# An antibody Fv on the acidic face of a Gordonia glycosidase

The binder covers a surface made largely of loops, where exposed carboxylates lie beside small nonpolar patches. The target is a glycosidase from Gordonia, possibly a single domain of it, and the binder is an antibody Fv. All structures and outcomes here are computational predictions, and none comes from an assay.

Target sequence: MTTTMRTRFVEDLAPGDRFSVDGLRAVVRSAVPDETGDNLIISLVNSSDERDVITLSLGTKVEIL

Starting design: VH: EVQLVESGGGLVQPGGSLRLSCAASGFTSNIGNAHWVRQAPGKGLEWVGALFDDSNLYYNSNLKSRFTISRDTSKNTVYLQMNSLRAEDTAVYYCARAGPISPVRNRLYWGQGTLVTVSS VL: DIQMTQSPSSLSASVGDRVTITCRASESIRSRLSWYQQKPGKAPKLLIYNANNLASGVPSRFSGSGSGTDFTLTISSLQPEDFATYYCKQVRYGLTTFGQGTKVEIK

A model of the two together, with the target as the first chain:
């Protein structure tokens, strides 16, 4: 099976990766777990809505741009 | 103050069913990821499963066929439905829940547990 | 599923001793390992997350190290209140695994 869209677990993102999730488009600066161990705090180089940090649960899939 | 209260534990016969509840209070909004973790008497921690904020469900592969996690967001409550119970399911069942995803606070809160005893 | 194996299963030590507990993952988990402390009758308490980050309010005598598959929790000078069972935990692709635990007993 092949899809026309690439997805990737958020925990596999690397610095410089370009991704989209829930309408947000962004570029990864860094990703580190929070104290729960369930979430990644993702610093962004830039984003489509001017946020520079977001938090996503481990197990989340994002689209690779 | 944030508190989690597990309830619904008790004595049940093998083959029976039981639904545990994890009610949260003191959160400013509905909670994030929720976990069920159990501990048999004198034994270690065993992860049962989780319901993540994005509604994805994850289960311990050994329990997946018999246990189901769900939530009622209007009550800020997460449930564990346990079916076809066996003696080895006897344990204290903890819920652990992350606060809302936010820059303010994001830590895992634990309840005090509810005892489930499966015995004839 | 990833399996987590702790060593030793139990140990006895005196107040003031340096205590080392290890956890081995069956596959690389990068640095995504947490350490928990549990005292009898209580819920687990987080000590270390992301292999070596000390959780808020945890005494500095606790430290963690390692990456990949091999991880270590160290208590630099054991105190009476450190009598407890210690668990490692990992989360990958939404799936959580605990180690089997290490019971630390004070002589």
């Amino acid at each position: 099976m092949t899809t026309t869209m690439r997805t990737r677990f958020v925990e596999d993102l690397a610095p410089g990766d370009r991704f989209s999730v829930d309408g947000l488009r962004a570029v990864v600066r860094s990703a580190v777990p929070d104290e729960t161990g369930d979430n990644l705090i993702i610093s962004l180089v830039n984003s489509s809505d001017e946020r520079d940090v977001i938090t996503l649960s481990l197990g989340t899939k994002v689209e690779i741009l | 103050e944030v508190q989690l209260v597990e309830s619904g534990g008790g004595l049940v016969q093998p083959g029976g069913s039981l639904r545990l509840s994890c009610a949260a209070s003191g959160f400013t909004s509905n909670i994030g990821n929720a976990h069920w973790v159990r501990q048999a008497p004198g034994k270690g921690l065993e992860w049962v499963g989780a319901l993540f904020d994005d509604s994805n469900l994850y289960y311990n592969s050994n329990l997946k066929s018999r246990f189901t996690i769900s939530r009622d967001t209007s009550k800020n409550t997460v449930y564990l439905q346990m079916n076809s119970l066996r003696a080895e399911d006897t344990a204290v069942y903890y819920c652990a829940r992350a606060g809302p995803i936010s820059p303010v606070r994001n830590r895992l809160y634990w309840g005090q547990g509810t005892l489930v005893t499966v015995s004839s | 599923d990833i399996q987590m194996t702790q060593s030793p299963s139990s140990l006895s030590a005196s107040v003031g001793d340096r205590v080392t507990i290890t956890c081995r993952a069956s596959e690389s988990i990068r640095s995504r390992l947490s350490w928990y402390q549990q005292k009898p009758g209580k819920a687990p308490k987080l000590l270390i997350y992301n292999a070596n980050n000390l959780a808020s309010g945890v005494p500095s005598r606790f430290s963690g190290s390692g990456s990949g598959t091999d991880f270590t929790l160290t208590i630099s000078s054991l105190q009476p209140e450190d009598f407890a069972t210690y668990y490692c935990k990992q989360v990958r692709y939404g799936l959580t695994t605990f180690g089997q635990g290490t019971k630390v007993e004070i002589k």

Numbering runs sequentially along each chain. Binder residues are marked VH or VL, and unmarked residues belong to the target.

The covered surface has three parts. Glu11 and Asp12 sit in a short helix near Phe9, facing CDR-L1 and CDR-L3. An acidic loop from Asp34 to Asp38 follows Pro33 and meets both chains. Ser57, Leu58 and Gly59 face CDR-H2 and CDR-L3. Each design is built on the best one so far, called the baseline, and compared with it.

## The helix and the rim of the acidic loop

Changing VL arginine 30 to tyrosine, in CDR-L1, is expected to leave affinity about the same. The arginine donates a hydrogen bond to the Glu11 backbone, whereas the tyrosine finds no lasting partner. That bond appears dispensable, and the baseline stands.

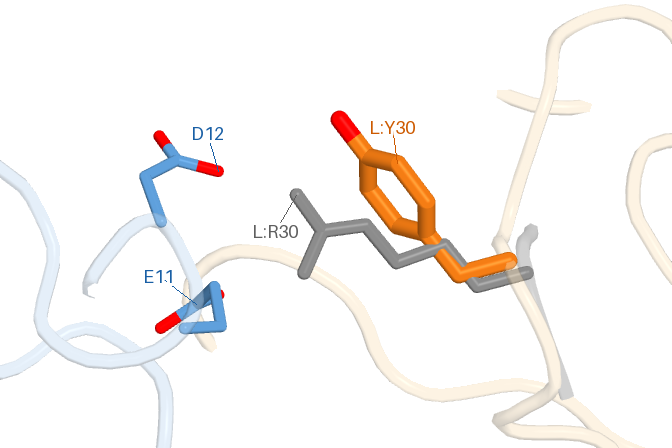
VL arginine 30 to tyrosine near Glu11 and Asp12, with the old side chain gray, the new one orange and target residues blue. Here and below, any dashes link polar atoms that lie close in one sampled model; the description keeps to bonds found in a majority of the models.

In CDR-H3, VH asparagine 106 to threonine is expected to enhance affinity. A hydrogen bond to Asp34 gives way to close contact with Thr36. An exposed hydrogen bond competes with water, so the fit of a compact, branched side chain may be worth more. VH Thr106 enters the baseline.

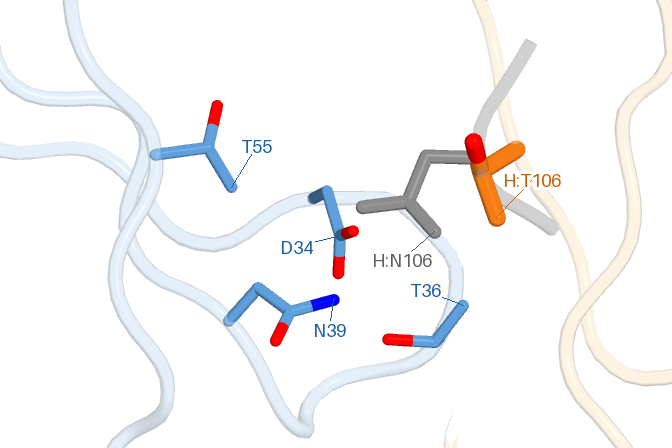
VH asparagine 106 to threonine, with Asp34, Thr36, Asn39 and Thr55.

## The light-chain loops, from Leu58 to Glu11

VL glycine 94 to serine, in CDR-L3, is expected to reduce affinity sharply. The glycine only grazes Leu58 and Gly59, while the serine hydrogen-bonds to both backbones and rests against Leu58. Elsewhere, however, VH Arg105 loses a salt bridge to Glu35. Satisfying the hydroxyl may shift the Fv at the acidic loop's expense, and the substitution is dropped.

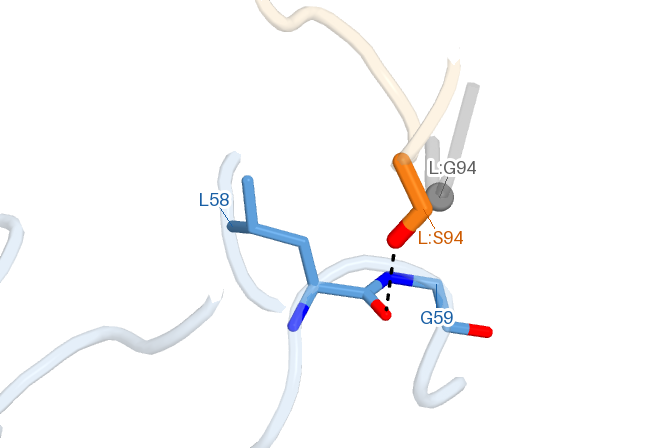
VL glycine 94 to serine beside Leu58 and Gly59.

The next design pairs VH arginine 107 to lysine with VL tyrosine 93 to tryptophan, and is expected to reduce affinity greatly. In CDR-H3, either basic residue merely brushes Glu35 and Thr36. In CDR-L3, the tryptophan retains most of the tyrosine's contacts with Phe9, Glu11 and Asp12. VL Arg30 even gains a hydrogen bond to the Leu13 backbone, and VL Arg92 a salt bridge to Asp12. These contacts do not explain the loss, which cannot be assigned to either substitution. Neither is kept.

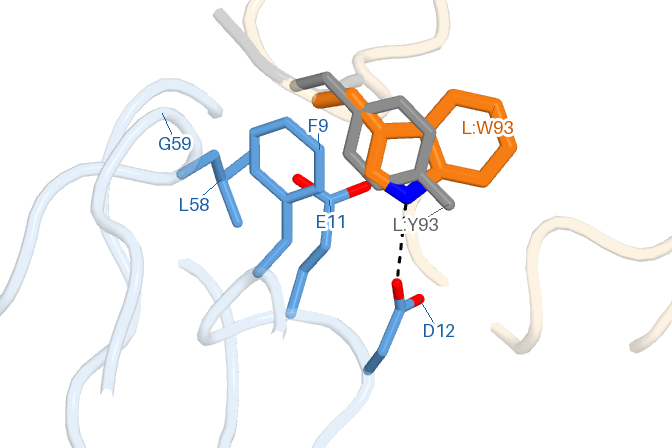
VL tyrosine 93 to tryptophan, with Phe9, Glu11, Asp12, Leu58 and Gly59.

With VL arginine 30 to lysine, predicted affinity is essentially unchanged. In this baseline the arginine only skims Glu11, Asp12 and Leu13, and the lysine bonds to the Glu11 backbone. Gaining that bond seems to matter as little as losing it did, so the arginine stays.

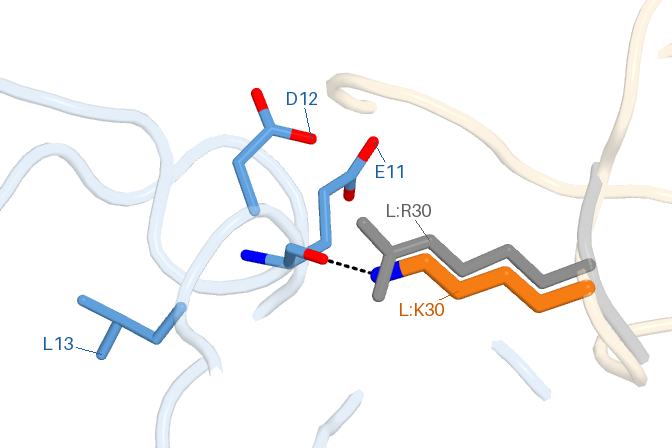
VL arginine 30 to lysine near Glu11, Asp12 and Leu13.

Two positions along CDR-L1, VL arginine 32 to aspartate is expected to reduce affinity severely. The arginine lies against Glu11 and donates a hydrogen bond to its backbone. With aspartate, the complex cannot be modelled reliably. A short carboxylate cannot donate that bond and would probably be repelled by Glu11. The baseline is retained.

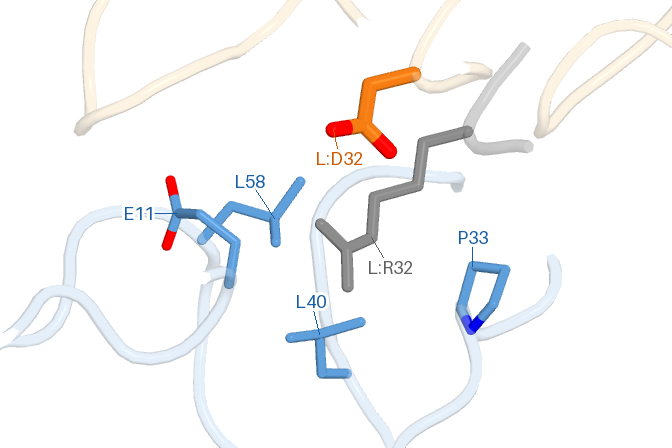
VL arginine 32 to aspartate, with Glu11, Pro33, Leu40 and Leu58.

VL tyrosine 93 to isoleucine is expected to reduce affinity. The tyrosine spreads over Phe9, Glu11 and Asp12, bonding to Glu11 through its backbone and also to Asp12. Isoleucine touches Glu11 and Gly59 but makes neither bond. A new salt bridge from VL Arg92 to Asp12 apparently cannot make up for the broad, polar-tipped ring, so the tyrosine remains.

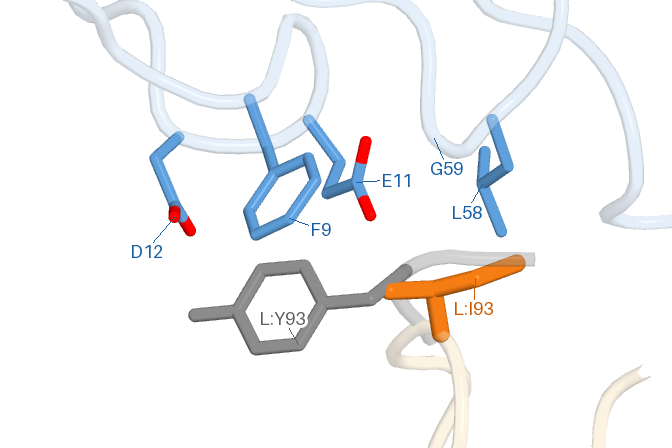
VL tyrosine 93 to isoleucine among Phe9, Glu11, Asp12, Leu58 and Gly59.

## Around Asp38 and Leu58

In CDR-H1, VH asparagine 33 to proline is expected to reduce affinity substantially. The asparagine lightly touches Asp38, Asn39 and Ser57, and the proline sits closer against Asp38. Yet VH Phe52 leaves Asp38, VL Leu46 leaves Glu35, and VL Lys89 loses its hydrogen bond to the Thr36 backbone. Proline's constrained backbone may alter how both chains seat the acidic loop. The substitution is discarded.

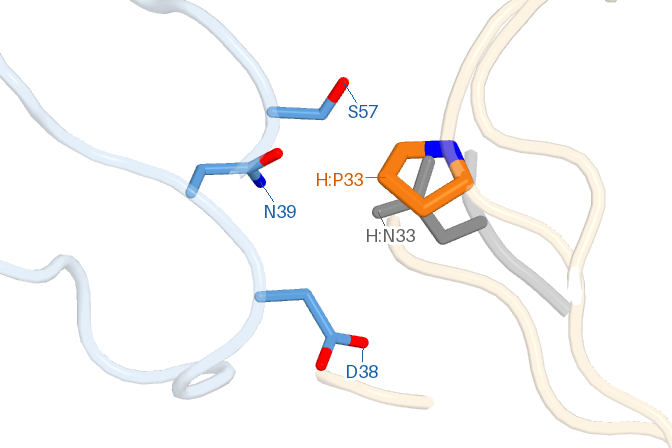
VH asparagine 33 to proline near Asp38, Asn39 and Ser57.

Together, VH aspartate 54 to asparagine and VL glycine 94 to methionine are expected to enhance affinity. In CDR-H2, the aspartate's faint contact with Ser57 and Thr60 disappears along with its charge, while the methionine settles against Leu58. The interface also readjusts. VL Arg32 stops lying against Glu11 and reaches Leu40 and the Ala31 backbone, and VL Arg30 bonds to the Leu13 backbone. VH Phe52 leaves Ser57, and VL Lys89 loses its bond to Thr36.

A flexible nonpolar side chain plausibly suits Leu58 better than serine does, and shedding a negative charge could help on an acidic target. Neither substitution is tested alone, and both join the baseline.

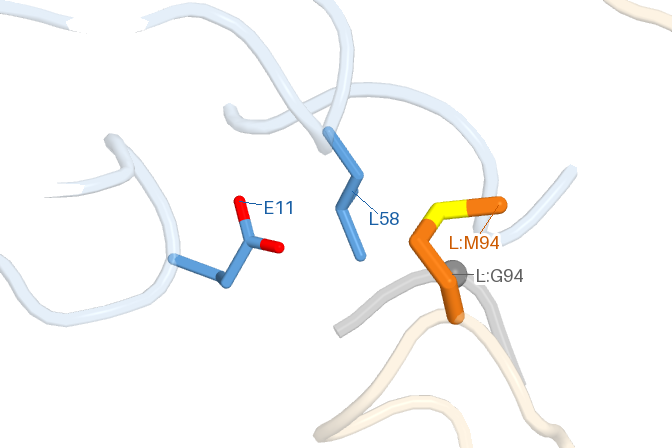
VL glycine 94 to methionine, with Glu11 and Leu58, the old binder being laid onto the new pose.

## Facing Asp34, Glu35 and Thr36

A large reduction in affinity is expected from VL lysine 89 to serine, in CDR-L3. The lysine by now scarcely meets Thr36, and the serine has no steady contact. VH Phe52 regains Ser57, but VL Arg32, VL Asn50 and VL Val91 lose contacts with Ala31, Val32 and Pro33, respectively. The lysine may support the neighboring loops or offset the target's negative charge, and it stays.

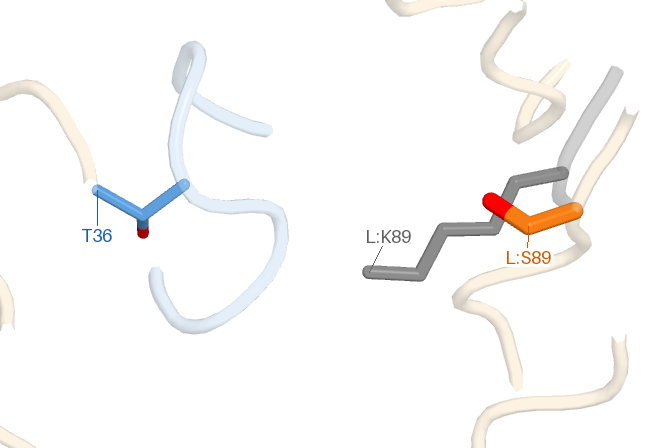
VL lysine 89 to serine near Thr36.

Combining VH threonine 106 to aspartate with VL arginine 30 to lysine is expected to reduce affinity markedly. The aspartate still touches Thr36 but brings its carboxylate close to Asp34. The lysine gives up the bond to the Leu13 backbone, and VH Phe52 returns to Ser57. Since this lysine makes little difference on an earlier baseline, charge repulsion is the likelier cause, though the aspartate is never tested alone. Both are dropped.

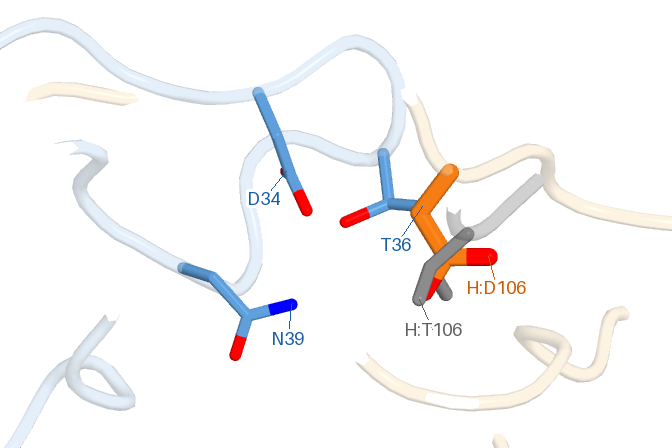
VH threonine 106 to aspartate beside Asp34, Thr36 and Asn39.

VH arginine 107 to tyrosine is expected to reduce affinity steeply. Although the arginine has only glancing contact with Glu35 and Thr36, the tyrosine design yields no dependable binding orientation. Direct contacts do not account for this. The arginine may help shape CDR-H3, a role that lysine too might fill poorly, and it is retained.

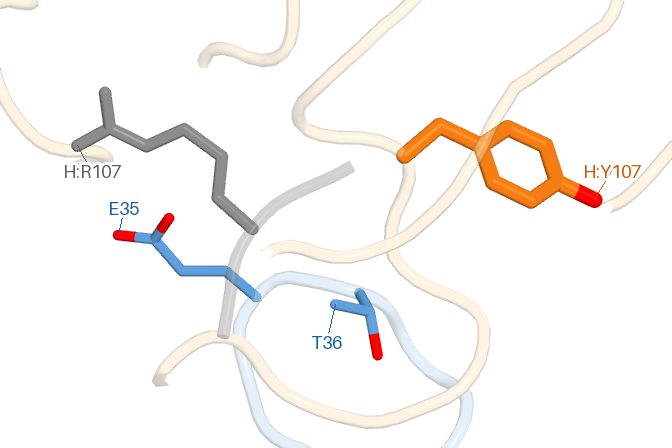
VH arginine 107 to tyrosine near Glu35 and Thr36, with the variant laid onto the earlier design's pose.

## The Pro33 and Leu40 patch

VL arginine 32 to leucine is expected to reduce affinity considerably. The arginine now lies across Pro33 and Leu40 while bonding to the backbones of Glu11 and Ala31. Leucine keeps only Pro33, and VL Val91 loses its own contact with that proline. New contacts from VL Ser56 to Glu35 and VH Phe52 to Ser57 do not compensate. The site seems to need both reach and hydrogen-bond donors, so the baseline holds.

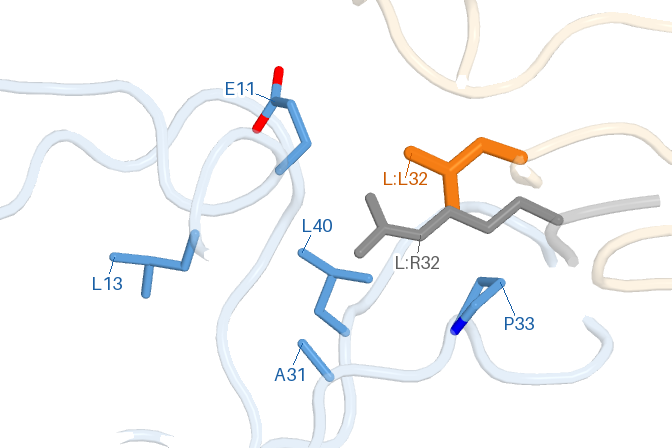
VL arginine 32 to leucine, with Glu11, Leu13, Ala31, Pro33 and Leu40.

When VH arginine 105 to phenylalanine accompanies VL arginine 32 to leucine, the design is expected to reduce affinity heavily. In CDR-H3, a slight contact with Glu35 is exchanged for a ring against Ile41, and VH Thr106 shifts from Thr36 to a hydrogen bond with Asp34. The leucine again holds only Pro33, while VL Arg30 and VL Val91 release Leu13 and Pro33. The leucine alone brings a large predicted loss, so the phenylalanine's effect is unknown. Neither is carried forward.

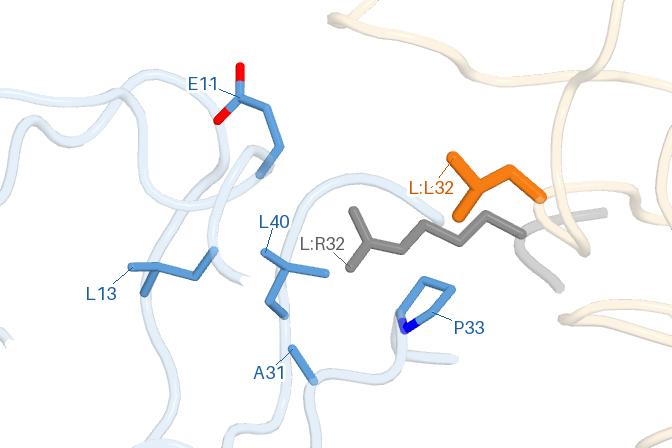
VL arginine 32 to leucine in the paired design, with Glu11, Leu13, Ala31, Pro33 and Leu40.

## From Gly59 across to Asp38

In CDR-H2, VH tyrosine 58 to valine is expected to enhance affinity. The tyrosine bonds to the Gly59 backbone in the starting design but now only brushes Leu58 and Gly59, and the valine makes no persistent contact. No new interaction explains the gain, though removing an underused ring might ease crowding near VL Met94. VH Val58 becomes part of the baseline.

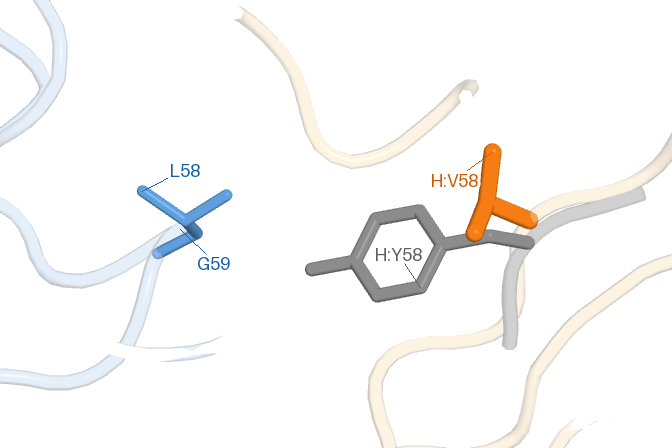
VH tyrosine 58 to valine near Leu58 and Gly59.

The pairing of VL arginine 32 to phenylalanine and VL valine 91 to methionine is expected to reduce affinity strongly. Phenylalanine covers Pro33 and Leu40 but cannot bond to the Glu11 and Ala31 backbones. In CDR-L3, methionine keeps the valine's contact with Gly37 and loses Pro33. VL Arg30 picks up a bond to the Glu11 backbone. The result fits a need for donors at VL position 32, but either substitution could contribute, and both are set aside.

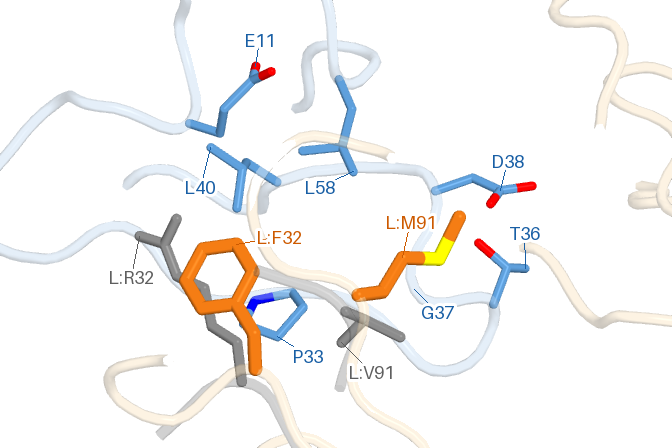
VL arginine 32 to phenylalanine and VL valine 91 to methionine, with Glu11, Pro33, Thr36, Gly37, Asp38, Leu40 and Leu58.

VH histidine 35 to leucine, in CDR-H1, is expected to reduce affinity drastically. The histidine rests against Asp38 and hydrogen-bonds to it, and with leucine no credible complex emerges. A hydrocarbon would probably shield the carboxylate from water without supplying a partner. The histidine is kept.

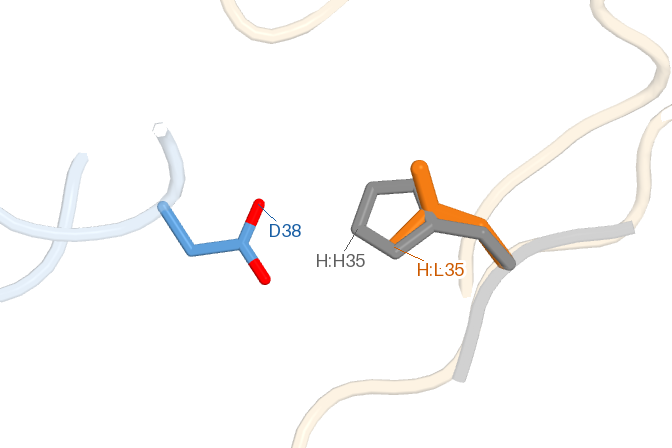
VH histidine 35 to leucine at Asp38, with the variant laid onto the earlier design's pose.

## What this surface asks of a binder

The best design carries VH Asn54, VH Val58, VH Thr106 and VL Met94. Its interface is modelled with confidence, and it is expected to have much higher affinity than the starting design.

Final design: VH: EVQLVESGGGLVQPGGSLRLSCAASGFTSNIGNAHWVRQAPGKGLEWVGALFDNSNLVYNSNLKSRFTISRDTSKNTVYLQMNSLRAEDTAVYYCARAGPISPVRTRLYWGQGTLVTVSS VL: DIQMTQSPSSLSASVGDRVTITCRASESIRSRLSWYQQKPGKAPKLLIYNANNLASGVPSRFSGSGSGTDFTLTISSLQPEDFATYYCKQVRYMLTTFGQGTKVEIK

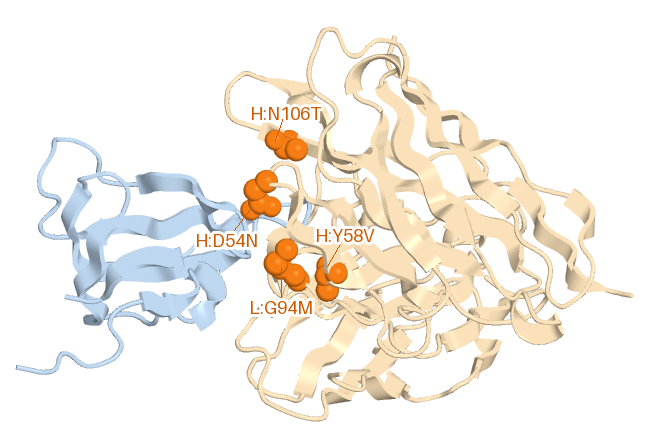
The final complex, with the target pale blue, the binder pale orange and side chains that differ from the start as orange spheres.

At the acidic loop, the predictions favor polar partners for Asp38, supplied by VH His35 and VH Asn33, and a compact, neutral threonine at VH position 106 against Thr36. They also favor keeping VL Lys89 and VH Arg107, despite their sparse contacts. In the final model, VH Arg105 forms a salt bridge with Glu35, and VL Arg92 another with Asp12.

Toward the helix, the predictions favor arginine at VL position 32, which covers Pro33 and Leu40 while bonding to the target's backbone, and tyrosine at VL position 93, although it is not among the final model's main contacts. VL position 30 tolerates both tyrosine and lysine. Near Leu58 and Gly59, they favor a smaller side chain at VH position 58 and nonpolar VL Met94, the latter supported only together with VH Asn54.

The predictions argue against carboxylates facing Glu11 or Asp34, nonpolar replacements for VH His35 or VL Arg32, proline at VH position 33, and serine at VL position 94, where added hydrogen bonds come with a lost salt bridge elsewhere.